Designing a nanobody against a Campylobacter Mrr domain protein

The site on this target, a Campylobacter type IV restriction endonuclease Mrr domain-containing protein, poses a mixed chemical problem. A binder must cover hydrophobic side chains and satisfy the backbone of a β-strand, all among charges of both signs. Every structure and outcome here is computed, not measured.

Target: MQEIKQENQVKTNQEKRVFGLAKSRKDNKESNYQKGRKYELYIKNFFENKEYKVYPKGYIEKRKDGGIDLIAYKNNEMALIQCKNWTNPPKQKELKVFVINCDLYINQNKDKIKDKTIRKLFITSNSKQDYGVKCFLEEYNKQNDIKIEYIIINTED

Starting nanobody: DVQLVESGGGLVHPGGSLRLSCAASGRTSGIKTTGWFRQAPGKDREFVAAINRIGGDTYYADSVQGRFTISRDNDKNSVYLQMNSLKPEDTAVYYCAATSYILLTFFEDNFDYWGRGTQVTVSS

Computed backbone of the complex, before any changes:
């Protein structure tokens, strides 16, 4: 699958043309969209290096109504992935939204996934841990067959 | 690749203590989380304890909280499980496991590397 870079390139090129002036903090700063996209590509690469085939759902489909950034396939496994590259650690609200979006996707695609092992992966670059998130994960995973996996992957390189 | 070798298992009376060691070798610089799982005869493998490389955060299963302590020696590429107040229900094969990411949830599928296990038997 060819990477979707053209939309980011057009916006980035406009920012580059304005850049020729004296710099301001606004003009020199990467957009939150660009930072989020870079992290999604990093996580895509991370899973491809583990022999997953990865569909960049959030980027290709452009609609935000799904809330899932990547879908990764390996053997009969299908991982629904949300990536967060935030300065502050995620809160339990984001995990609640994530599982709702995963459950909607599963319910809407039952025929496509009926023989697959589904994983729900919440991946973040922030290594700080929130107590409310820990409590939510423990209770949710005790009560549900498809667990939430909370994974911290830094881009420190 | 990474190789994990457990040691320190054995036979101990109830109330006794054992210290398990997990020595890592190979390309260990990418390891971010090391932990212990155990499997009793006829049961599924279950999580026991884990330690994250960054920050040194530790996690314990409810059944061992307060009795077991996990620790890390970065210089020796080793992780230890100090097991105190051992009970017959702690009898199992204990496996060291490691992965390249930091975890907040500890499922078998999260771990890429596994040792061969060491037997712990708690018996009168």
């Amino acid at each position: 699958m060819q990477e979707i870079k053209q939309e980011n390139q057009v916006k980035t090129n406009q920012e580059k043309r304005v850049f020729g002036l004296a710099k301001s903090r606004k003009d020199n700063k990467e957009s939150n969209y660009q930072k989020g996209r870079k992290y999604e590509l990093y996580i895509k690469n991370f899973f491809e290096n583990k022999e997953y085939k990865v569909y960049p759902k959030g980027y290709i489909e452009k609609r935000k109504d799904g809330g899932i950034d990547l879908i990764a396939y390996k053997n009969n496994e299908m991982a629904l992935i949300q990536c967060k590259n935030w300065t502050n650690p995620p809160k339990q609200k984001e995990l609640k939204v994530f599982v709702i979006n995963c459950d909607l996707y599963i319910n809407q695609n039952k025929d496509k996934i009926k023989d697959k092992t589904i994983r729900k992966l919440f991946i973040t670059s922030n290594s700080k841990q929130d107590y409310g998130v820990k409590c939510f994960l423990e209770e949710y995973n005790k009560q549900n067959d498809i667990k939430i996996e909370y994974i911290i992957i830094n881009t420190e390189d | 690749d990474v190789q994990l070798v457990e040691s320190g298992g054995g036979l101990v009376h109830p109330g006794g203590s054992l210290r398990l060691s997990c020595a890592a070798s190979g390309r260990t610089s990418g390891i971010k989380t090391t932990g212990w799982f155990r499997q009793a005869p006829g049961k599924d493998r279950e999580f026991v304890a884990a330690i994250n490389r960054i920050g040194g955060d530790t996690y314990y299963a409810d059944s061992v909280q307060g009795r077991f302590t996990i620790s890390r020696d970065n210089d020796k590429n080793s992780v230890y499980l100090q097991m105190n107040s051992l009970k017959p229900e702690d009898t199992a094969v204990y496996y060291c496991a490691a992965t390249s990411y930091i975890l907040l949830t500890f499922f078998e599928d999260n771990f890429d590397y596994w040792g061969r296990g060491t037997q712990v038997t708690v018996s009168s």

Numbering is sequential along each chain and follows no antibody scheme. Substitutions are always in the binder, and lie in CDR3 unless stated otherwise. Each trial modifies the baseline, the best design so far, and is compared with it.

1. Do S100Q and T105S impair binding? Result: yes, predicted binding is severely impaired. In the baseline, S100 has no stable contact, while T105 rests against target L137 and E149 and hydrogen-bonds to the Y150 backbone. The variant cannot be placed confidently. Serine lacks threonine's methyl group, which may matter, but either substitution could be responsible.

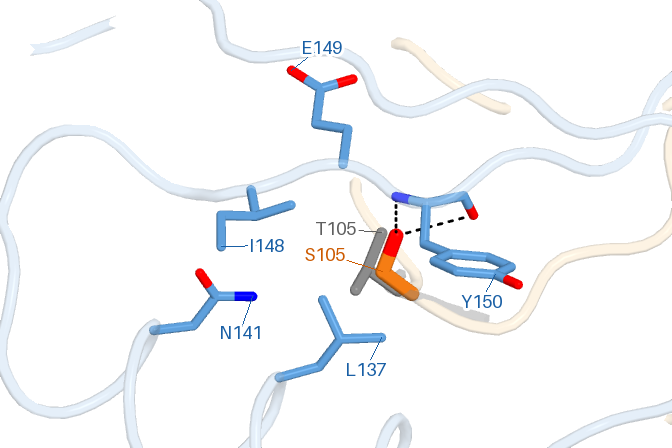
T105S near target L137, E149 and Y150, with the old side chain gray, the new one orange and target residues blue. Throughout, dashed lines are the polar contacts of just the one model drawn; the text follows the consensus of the predictions, so the two can differ.

2. Does F107P weaken or strengthen binding? Result: it greatly weakens predicted binding. F107 lies against target K147 and E149, and with proline no reliable binding mode emerges. Proline removes the aromatic surface and constrains the backbone; both could hurt.

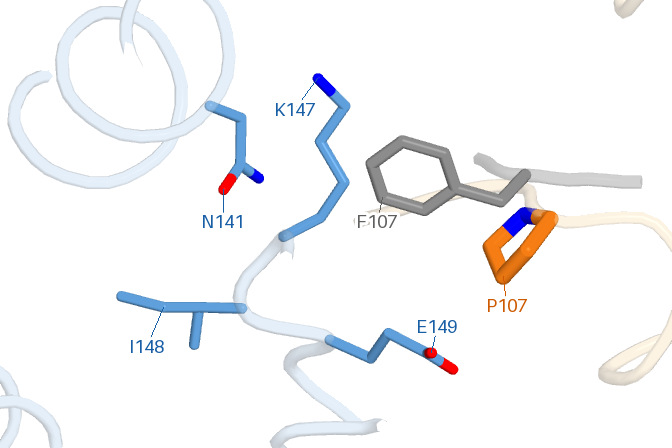
F107P beside target N141, K147 and E149.

3. If only improvements count, does L104V with D112Y qualify? Result: no, computed binding drops sharply. L104 contacts target Q129, L137 and Y150 and pairs its backbone with Y150, while D112 forms a salt bridge with target K50. Valine has less reach and tyrosine lacks the charge, but the variant's placement is uncertain and the effects cannot be separated.

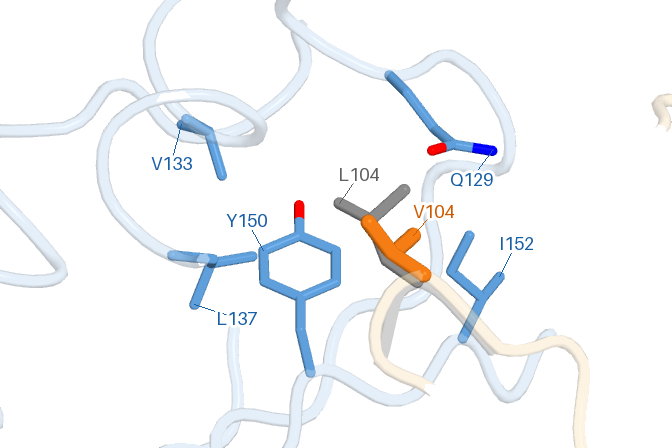
L104V among target Q129, L137 and Y150.

4. Would D57T with F107Q loosen the binder's grip? Result: yes, the modelled grip loosens. D57, in CDR2, only grazes target Q129, whereas F107 covers K147 and E149. No dependable complex is obtained. Losing the ring is a plausible cause, though D57T may contribute.

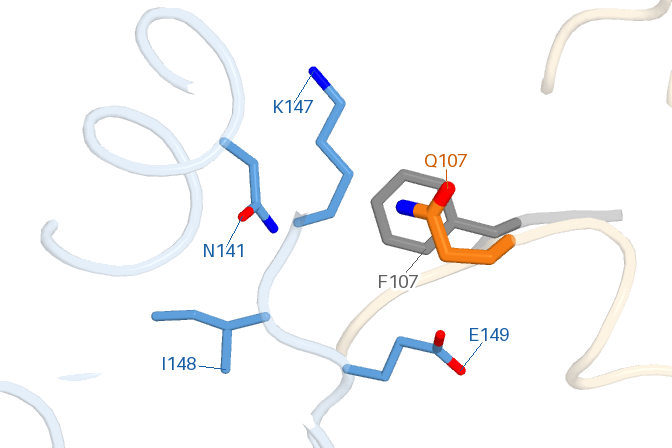
F107Q near target N141, K147 and E149.

5. Do Y101G and L103H impair binding? Result: yes, heavily, according to the prediction. Y101 nestles against target F46, K50, I151 and I153, and L103 against I151. The variant finds no convincing position. Deleting one side chain and making the other more polar probably leaves this largely hydrophobic patch poorly covered.

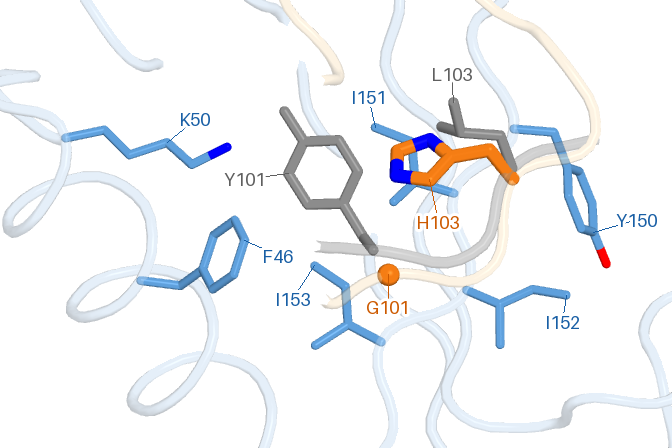
Y101G and L103H with target F46, K50, I151 and I153.

6. Does R53S, in CDR2, weaken or strengthen binding? Result: neither; predicted binding is about steady, and the baseline stays. Neither arginine nor serine makes lasting contact with the target, so this charge appears dispensable.

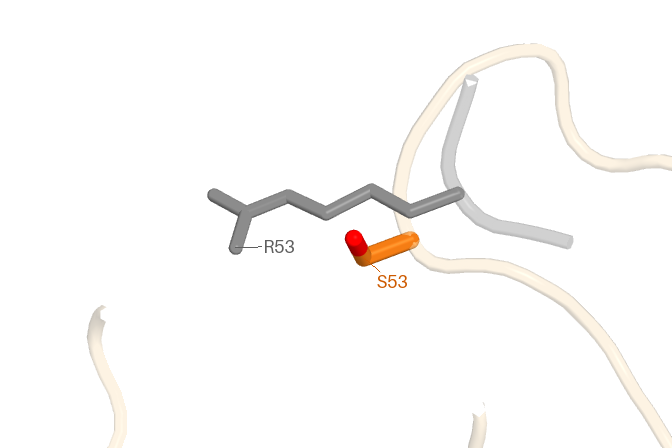
R53S, with no target residue close enough to be drawn.

7. Does D109S qualify as an improvement? Result: it does; predicted binding rises, and this becomes the baseline. D109 only brushes target R119, whereas serine hydrogen-bonds to both R119 and E149. A neutral hydroxyl can donate and accept hydrogen bonds, and probably suits the acidic E149 better than another carboxylate does.

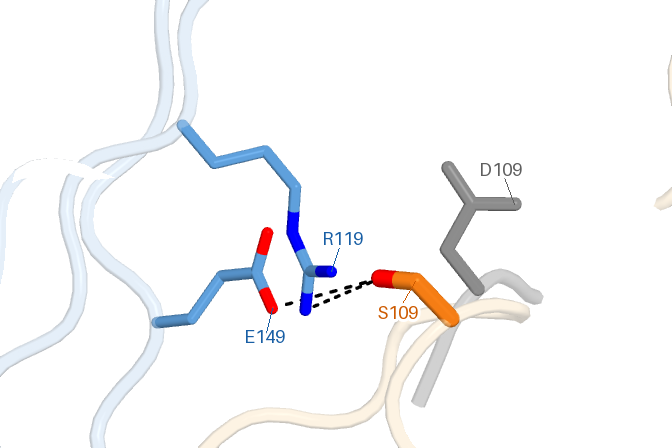
D109S with target R119 and E149.

8. Would S100D loosen the grip? Result: no, the computed grip is about the same, so the substitution is not kept. Serine skims target F46; aspartate packs against F46 and K50 and forms a salt bridge with K50. These added contacts do not explain the flat outcome, although the cost of stripping water from charges may offset them.

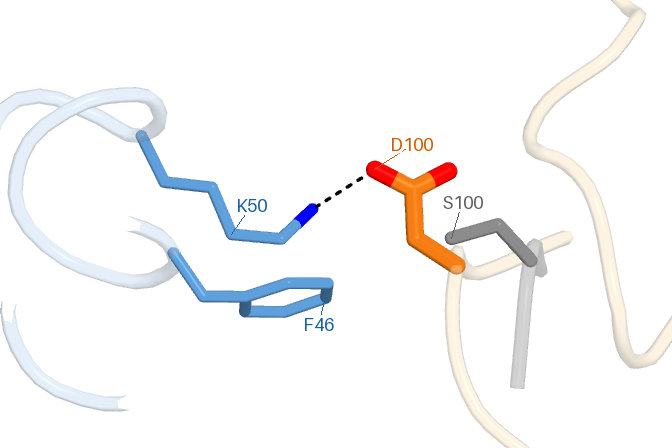
S100D beside target F46 and K50.

9. Do F107Y and S109W impair binding? Result: no, predicted binding is left intact, without a gain that would change the baseline. Y107 keeps the contact with target K147, gives up E149 and hydrogen-bonds to N141. W109 rests on E149 and still hydrogen-bonds to it, but loses the bond to R119. Gains and losses may cancel.

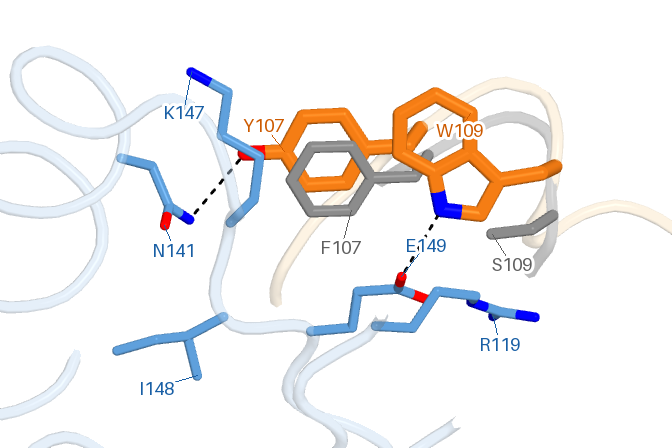
F107Y and S109W with target R119, N141, K147 and E149.

10. Does N110T weaken or strengthen binding? Result: it weakens modelled binding. N110 hydrogen-bonds to target E149, whereas threonine makes only glancing contact with R119, E149 and I151. In this setting, the shorter side chain seems poorly placed to keep that bond.

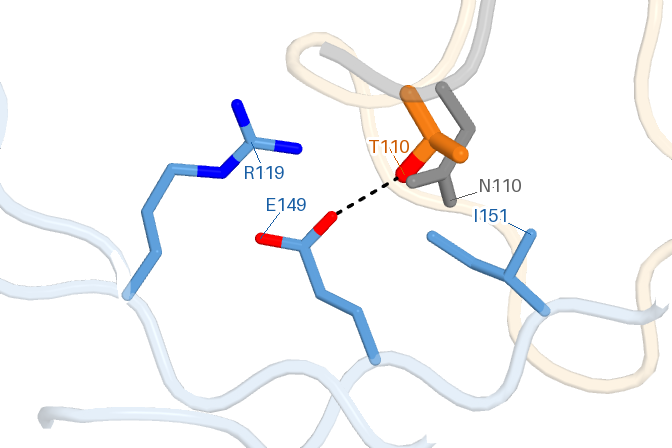
N110T near target R119, E149 and I151.

11. Does F107P qualify as an improvement now that the baseline carries S109? Result: it does not; predicted binding falls steeply. The ring that lay on target K147 and E149 is gone, and again the complex cannot be modelled with confidence. S109 evidently does not compensate.

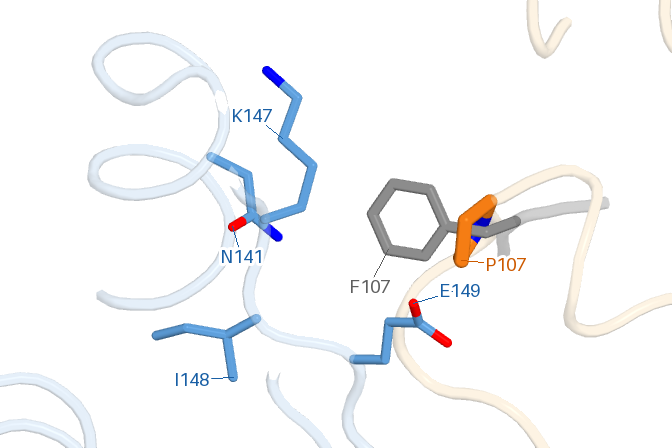
F107P near target K147, I148 and E149.

12. Would T105W loosen the grip? Result: yes, the expected grip is far looser. T105 sits against target L137 and hydrogen-bonds to the Y150 backbone; tryptophan yields no trustworthy arrangement. It lacks the hydroxyl and is probably too bulky between the target's helix and strand.

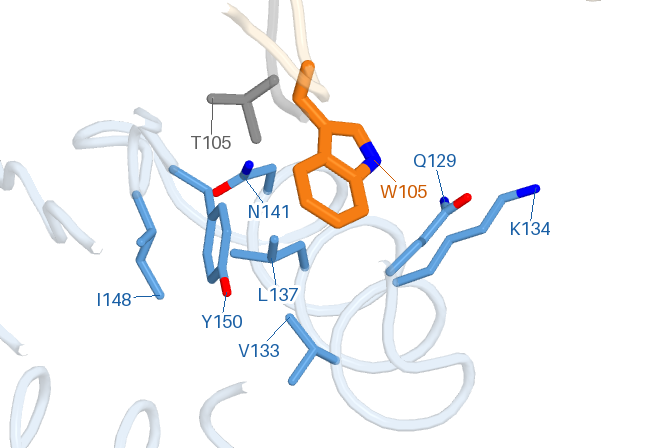
T105W among target L137, N141, I148 and Y150.

13. Does L103W impair binding? Result: no, it improves predicted binding and becomes the baseline. Leucine contacts target I151, while tryptophan spreads across L121, Y150 and I151. Elsewhere, binder Y59 gains contact with target K134, and binder D62 a salt bridge with K142. Binder Y101 loses target I153, S109 its bond to E149, and D112 its bridge to K50. Broader hydrophobic coverage may help, but so may this wider rearrangement.

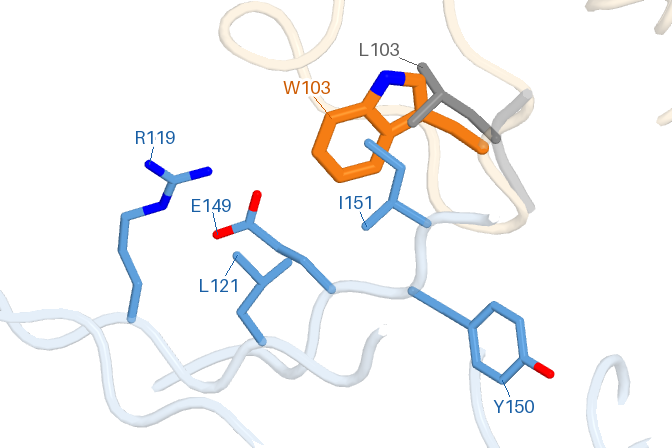
L103W with target L121, Y150 and I151.

14. Do S100D and W103P weaken or strengthen binding? Result: they strengthen computed binding, and both enter the baseline. Position 100, previously without steady contact, now meets target F46 and forms a salt bridge with K50. Proline hardly touches Y150 and I151, and leaves L121. Binder Y101 regains target I153, while S109 bonds to E149 again and makes a backbone hydrogen bond with R119. Binder Y59 loses Q129 and K134, and D62 loses K142. Proline may shape the loop favorably, but since S100D was neutral on an earlier baseline and W103P is untested alone, the credit stays with the pair.

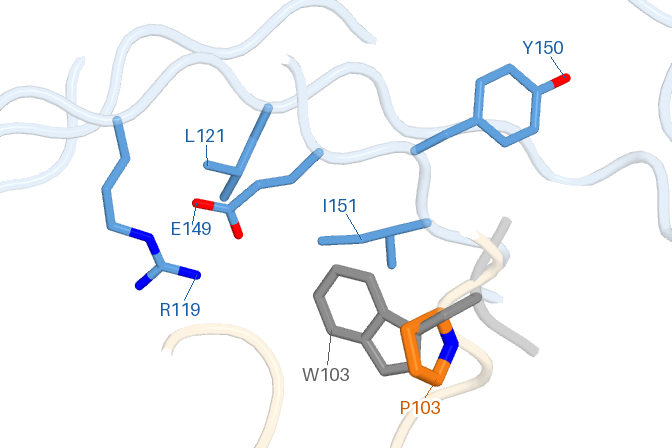
W103P near target L121, Y150 and I151.

15. Does T99V with N110T qualify as an improvement? Result: it does; predicted binding goes up, and both join the baseline. Neither threonine nor valine at 99 has steady target contact. T110 keeps the asparagine's hydrogen bond to target E149, unlike in trial 10. The contacts do not explain the gain; V99 or the intervening substitutions may position the loop differently.

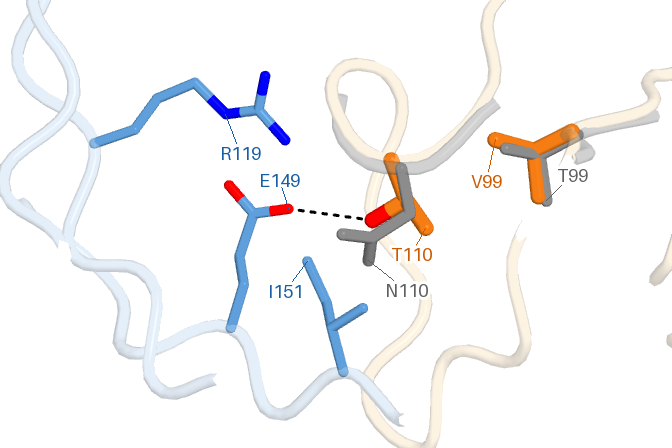
N110T and T99V, with target R119, E149 and I151.

16. Would D100M with P103V loosen the grip? Result: yes, the modelled grip loosens greatly, and the baseline stands. Methionine loses the salt bridge to target K50 and only grazes F46. Valine, like proline, scarcely meets Y150 and I151, and binder Y59 regains a hydrogen bond to target Q129. The lost charge, the lost proline rigidity or both could account for the drop.

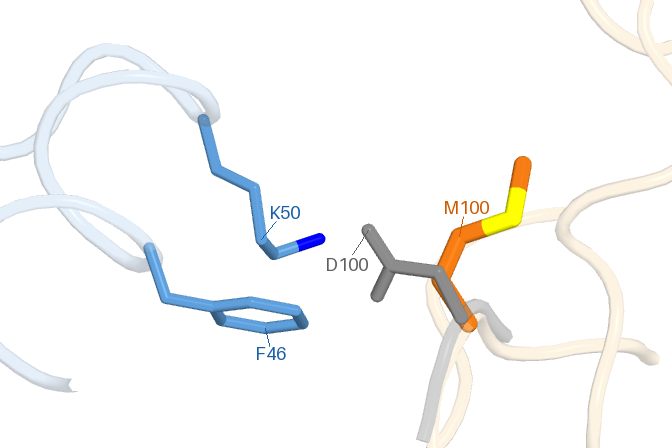
D100M beside target F46 and K50.

The best design overall comes from trial 15 and carries T99V, S100D, L103P, D109S and N110T. Its interface is modelled confidently, and its predicted binding is far better than that of the starting nanobody.

Final design: DVQLVESGGGLVHPGGSLRLSCAASGRTSGIKTTGWFRQAPGKDREFVAAINRIGGDTYYADSVQGRFTISRDNDKNSVYLQMNSLKPEDTAVYYCAAVDYIPLTFFESTFDYWGRGTQVTVSS

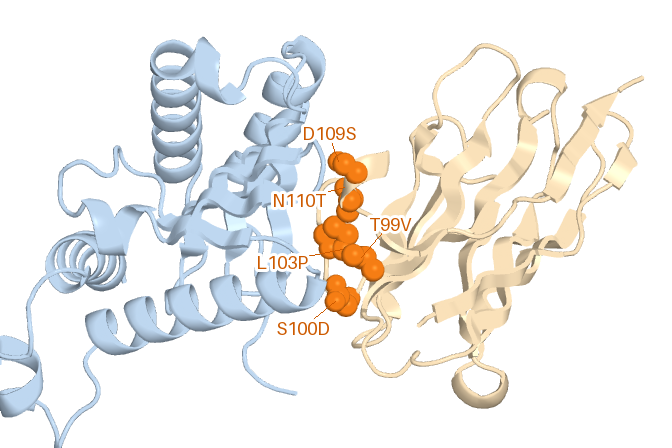
The whole final complex, with the target pale blue, the binder pale orange and side chains that differ from the start as orange spheres.

What does this target want? The predictions favor a CDR3 that lies along its strand, with binder I102 and L104 pairing backbones with target I152 and Y150. Around this core they favor aromatic Y101 over target F46, I151 and I153, leucine at 104, compact threonine at 105, and an aromatic ring at 107 against target K147.

At the polar margins, they favor binder aspartates at 100 and 112 facing target K50, and neutral hydrogen-bonding residues at 109 and 110 facing E149. Context matters: D100 features in a gain only alongside P103, and T110 only alongside V99. Position 103 can offer broad packing through tryptophan or, with D100, very little through proline.

The predictions argue against proline at 107, tryptophan at 105 and aspartate at 109. They also disfavor shrinking 101, 104 or 105, putting glutamine at 107, or removing the acids facing K50, although that evidence comes only from paired substitutions.